Side-chain replacements in a minibinder against a phosphodiesterase GAF domain

The target was the GAF domain of the cGMP-specific 3',5'-cyclic phosphodiesterase of Drosophila mojavensis: DIDVLCHKILVNVGLLTHADRGSLFLAKGTPNNRYLVAKLFDVTQTTALKDAVTRARAEEIIIPFGIGIAGMVAQTKQMINIKEAYKDARFNCEIDLKTGYTTNAILCMPICNYEGDIIGVAQIINKTNGCMEFDEHDVEIFRRYLTFCGIGI

The starting design was a minibinder of 87 residues: LRFSRAALRWFRRNPQYGHHFRALRRLGRIDPLAEYIEVERLMAFGGFVRSFLRNRRTGIEETFIAKADLSEDEILRQAREVIKYVQ

The site on the target comprised the strand residues N33, Y35, I62 and P64, the loop residues G29 to N32, E60 and I67, and the helical residues E94, I95 and K98. All structures and binding outcomes described here were predicted by computation, and none was measured in an experiment.

The starting binder met the target mainly through three strands. On its first strand, R41 formed a salt bridge with target E60, and F45 lay against target I62 and P64. On the second, F48 covered target P64 and I67, while R50 rested on target I62. On the third, E62, T63 and I65 gathered around target Y35, and I65 also made a backbone hydrogen bond to target N33. The binder's third helix added V82 against target N33, and Y85 against target T30 and P31. Each trial made one replacement in the parent sequence, meaning the best design up to that point.

In trial 1, the binder replacement Q78R ranked far lower than the starting design. Q78, in the third helix, had only grazed target N33, yet with arginine there the complex could not be modelled reliably. So faint an original contact did not explain so large a loss.

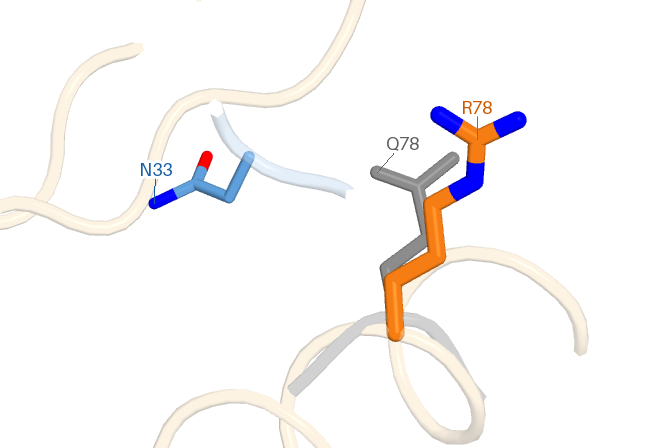
The binder's Q78R replacement is shown near target N33, with the old side chain in gray, the new one in orange and the target residue in blue. These views use one predicted model apiece and draw its polar contacts as dashes; the description keeps to bonds found in a majority of the models.

Trial 2 introduced F45I, and the predicted effect was strongly negative. The phenylalanine had lain against target I62 and P64, whereas the isoleucine variant had no dependable placement on the target. Isoleucine is also hydrophobic, but it is shorter and branches close to the backbone, which suggested that reach or shape mattered here.

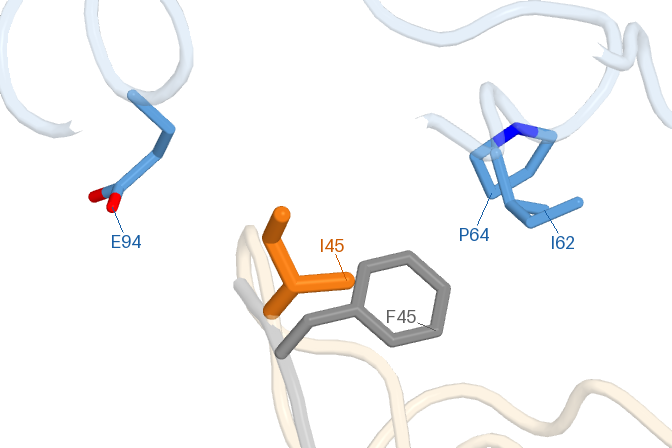
Binder F45I is shown with target I62, P64 and E94.

F45S, in trial 3, underperformed the parent sequence by a wide margin in silico. Again no credible bound arrangement emerged. A small, polar serine probably could not supply the nonpolar surface that the ring had offered to target I62 and P64.

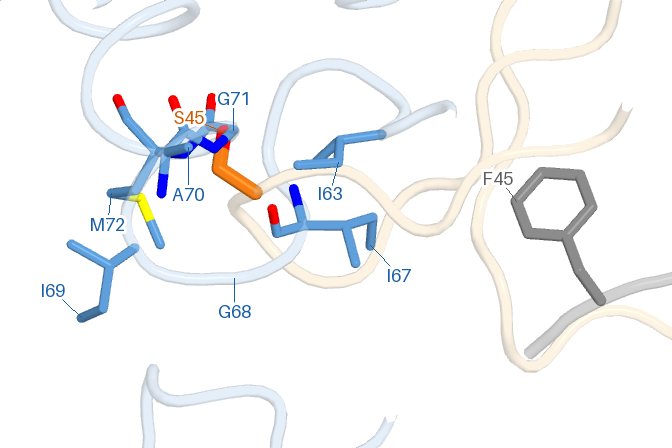
The F45S variant is laid onto the earlier design's pose, near target I63 and I67 to M72.

Trial 4 tested F45M, which ranked lower than the parent sequence. Methionine settled against target E94 instead of the phenylalanine's partners, target I62 and P64. Its long, flexible chain may explain why it cost less than isoleucine or serine, but none of them matched the aromatic ring, and F45 was retained.

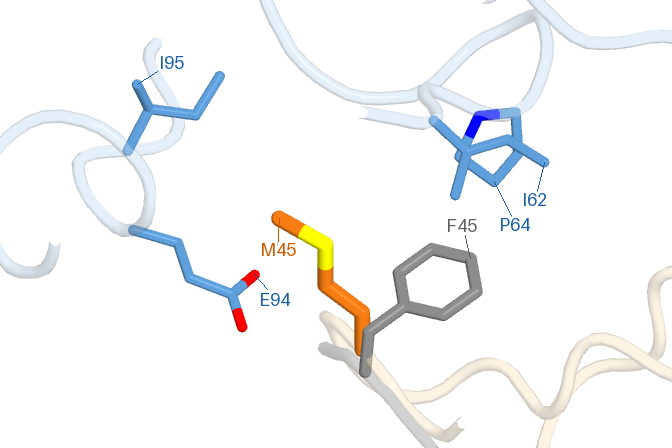
Binder F45M appears beside target I62, P64, E94 and I95.

In trial 5, R50Y greatly outperformed the parent sequence in silico. Arginine on the second strand had simply rested on target I62; tyrosine kept that contact and added a hydrogen bond to the backbone of the same residue. Elsewhere, binder F52 gained a contact with target I62, and binder I65 with target P64. A rigid ring ending in a hydroxyl plausibly suited a spot where a nonpolar side chain lay beside an available backbone group, and it may have helped seat the neighboring strand. R50Y was carried forward in the new parent sequence.

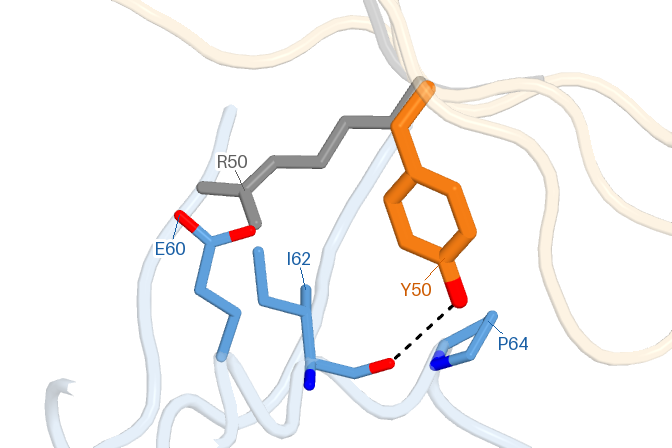
Binder R50Y is shown with target E60, I62 and P64.

The replacement in trial 6, R41N, was computed to be highly unfavorable. Arginine had formed the salt bridge with target E60, and the variant could not be placed on the target with any certainty. Asparagine is neutral and much shorter, so it presumably lacked both the charge and the reach to engage that carboxylate.

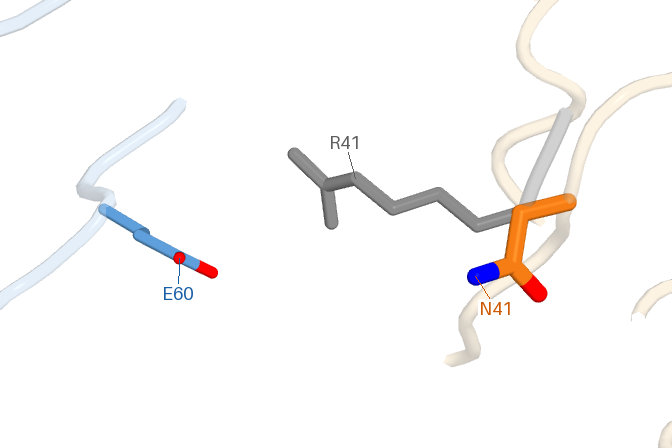
Binder R41N is drawn with target E60.

Trial 7 made the replacement V82Q, which ranked far below the parent sequence. Valine in the third helix had sat against target N33, but glutamine left the binding arrangement unresolved. Although an amide could in principle hydrogen-bond to asparagine, this position seemed better suited to a compact, nonpolar side chain.

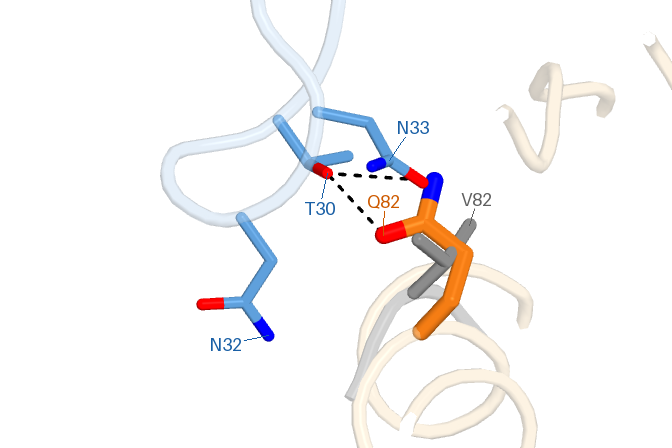
Binder V82Q appears with target T30, N32 and N33.

For E62Q, in trial 8, the predicted effect was strongly negative. Like the glutamate it replaced, binder Q62 lay against target G29 and T30 and hydrogen-bonded to target Y35, so the contacts alone did not account for the result. The two side chains are nearly the same shape, which pointed to the lost charge, perhaps because a carboxylate accepts a hydrogen bond from tyrosine more strongly than an amide does.

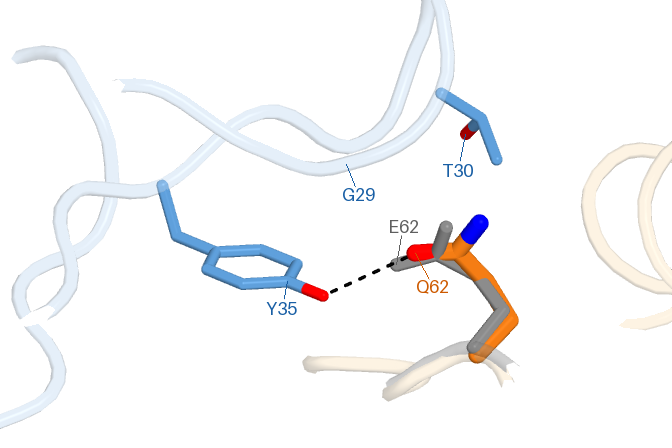
Binder E62Q is shown beside target G29, T30 and Y35.

In trial 9, I65S underperformed heavily in silico. The isoleucine had nestled against target Y35 and P64 while making a backbone hydrogen bond to target N33; the serine variant gave no trustworthy complex. Serine has the same backbone groups, so the likelier cause was the loss of hydrophobic bulk, which may also have held that hydrogen bond in position.

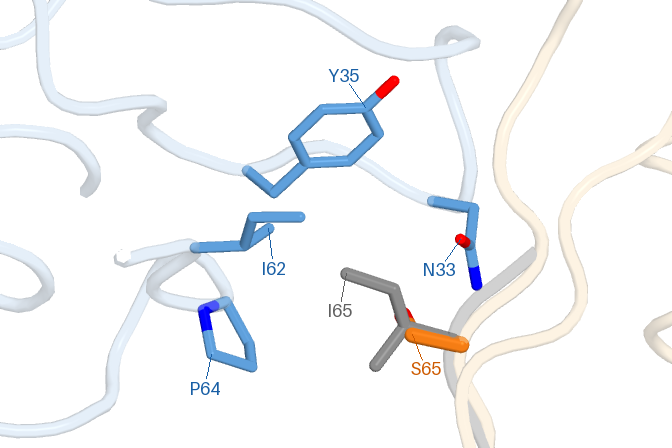
The I65S variant is laid onto the earlier design's pose, with target N33, Y35, I62 and P64.

Trial 10 introduced M43R, which was computed to be very unfavorable. Methionine on the first strand had only brushed target E60 and I62, and with arginine no reliable binding mode was found. A nearby glutamate was thus no guarantee that a positive charge would help. Binder R41 already paired with target E60, and another arginine may have crowded or repelled it.

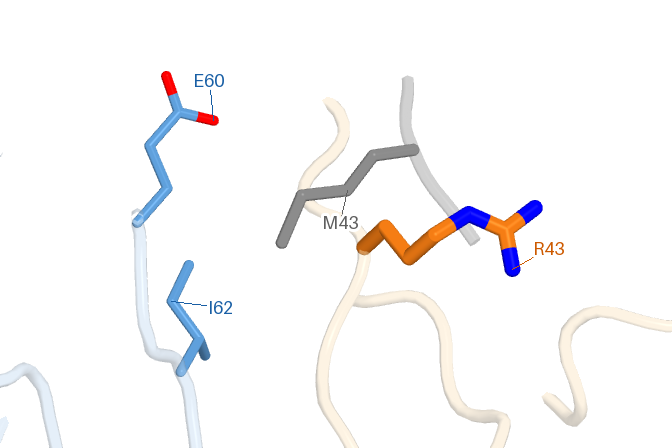
Binder M43R is drawn with target E60 and I62.

Q16R, in trial 11, ranked higher than the parent sequence. This position lay in a binder loop, where neither glutamine nor arginine made a lasting contact with the target. The contacts therefore offered no explanation, although an effect on the binder's own conformation or overall charge was possible. Q16R was carried forward alongside R50Y.

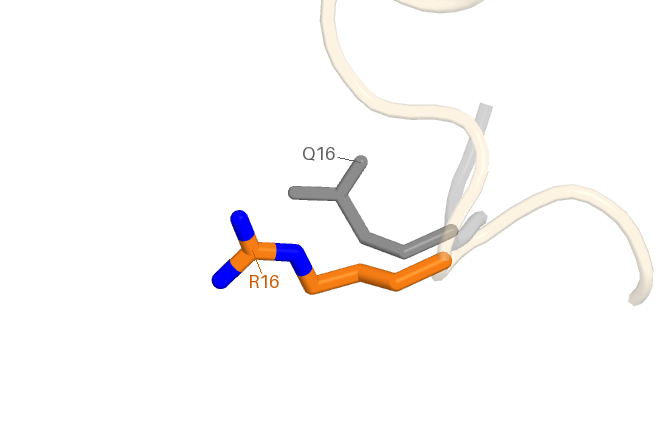
Binder Q16R is shown with no target residue close enough to be drawn.

Trial 12 tested F48Y, and the variant ranked far lower than the updated parent sequence. Tyrosine covered target P64 and I67, just as phenylalanine had. The contacts gave no sign of the cause, but the added hydroxyl may have been poorly accommodated at this nonpolar patch, since a polar group that sheds water without gaining a partner carries an energetic cost.

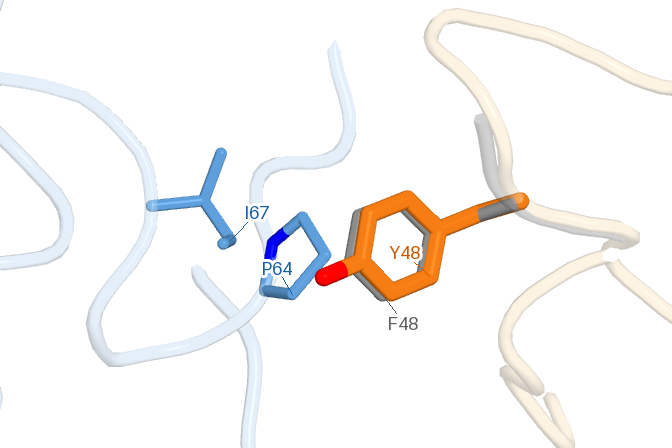
Binder F48Y appears with target P64 and I67.

With F48H in trial 13, the predicted effect was large and negative. Histidine likewise stayed against target P64 and I67, but with a smaller and more polar ring. Taken with F48Y, the result suggested that an aromatic ring was not enough, and that the patch favored a wholly nonpolar one.

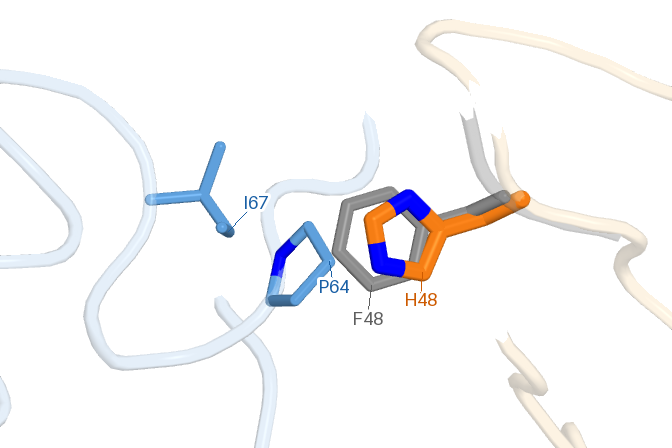
Binder F48H is shown with target P64 and I67.

Trial 14 applied Q78R to the parent sequence that now held R50Y and Q16R, and it greatly underperformed in silico. Glutamine's glancing contact with target N33 gave way to an arginine with no persistent partner, and the binder shifted on the target. Binder F45 lost target K98, which it had come to contact in this parent sequence; binder E62 lost target G29, and binder I65 lost target P64. A replacement at the margin thus appeared able to disturb packing across the interface.

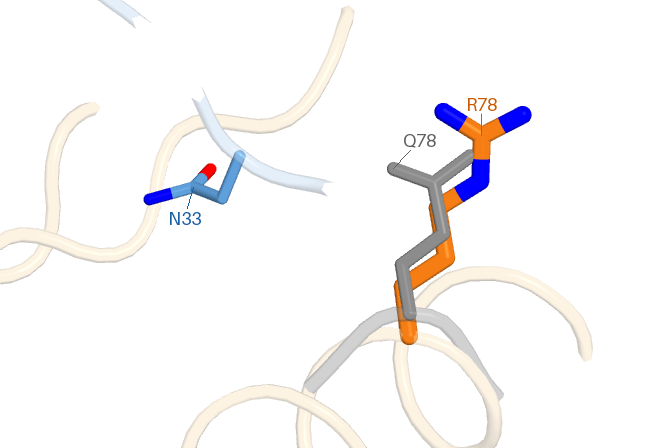
Binder Q78R is drawn near target N33.

In trial 15, H19Q was computed to be strongly unfavorable. Neither residue at this position in the binder's second helix engaged the target consistently, so the interface contacts left the result unexplained. The histidine may have supported the binder's own fold.

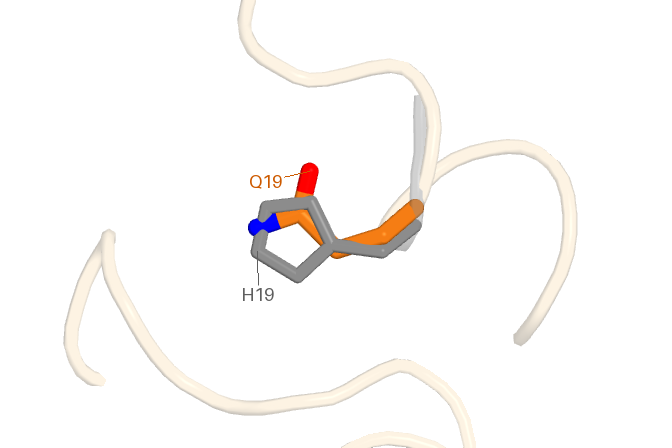
Binder H19Q is shown with no target residue near enough to appear.

Trial 16 introduced E62I, which ranked far lower than the parent sequence. Binder E62 had lain along target G29 and T30 and hydrogen-bonded to target Y35, whereas the isoleucine variant had no convincing bound position. An isoleucine side chain offers neither a charge nor a hydrogen bond acceptor. Together with E62Q, this implied a preference for the carboxylate itself.

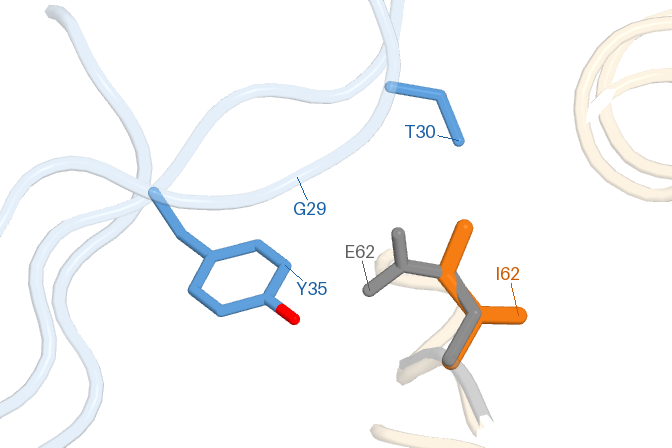
The E62I variant is laid onto the earlier design's pose, with target G29, T30 and Y35.

The best design overall carried R50Y and Q16R. It ranked far higher than the starting design, and its interface was predicted with confidence.

Its sequence was: LRFSRAALRWFRRNPRYGHHFRALRRLGRIDPLAEYIEVERLMAFGGFVYSFLRNRRTGIEETFIAKADLSEDEILRQAREVIKYVQ

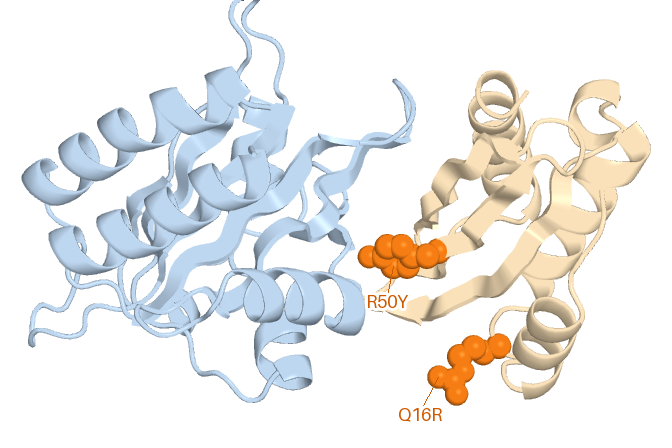
The whole final complex is shown with the target in pale blue, the binder in pale orange, and the side chains changed by Q16R and R50Y as orange spheres.

For this target, the predictions favored aromatic side chains on the binder's strands, set over the nonpolar surface of target I62, P64 and I67. The largest gain came from tyrosine at binder position 50, which both lay against target I62 and hydrogen-bonded to its backbone, with binder F52 alongside. Binder position 48 favored phenylalanine over more polar rings. Position 45 favored it over isoleucine, serine and methionine, although in the final model that ring rested on target E94, I95 and K98 instead of its original partners.

Around these rings, the predictions favored a long, positive arginine at binder position 41 for target E60, and a negative glutamate at binder position 62 for target Y35. They also favored a bulky, hydrophobic isoleucine at binder position 65, against target Y35 and P64, and a compact valine at binder position 82, against target N33. Binder T63 and Y85 completed the interface but were never varied. Away from the target, the binder ranked higher with R16 and with H19 retained, for reasons the contacts did not reveal. The predictions argued against removing the charges at binder positions 41 and 62, adding polarity at 45, 48, 65 or 82, and placing arginine at the marginal positions 43 and 78.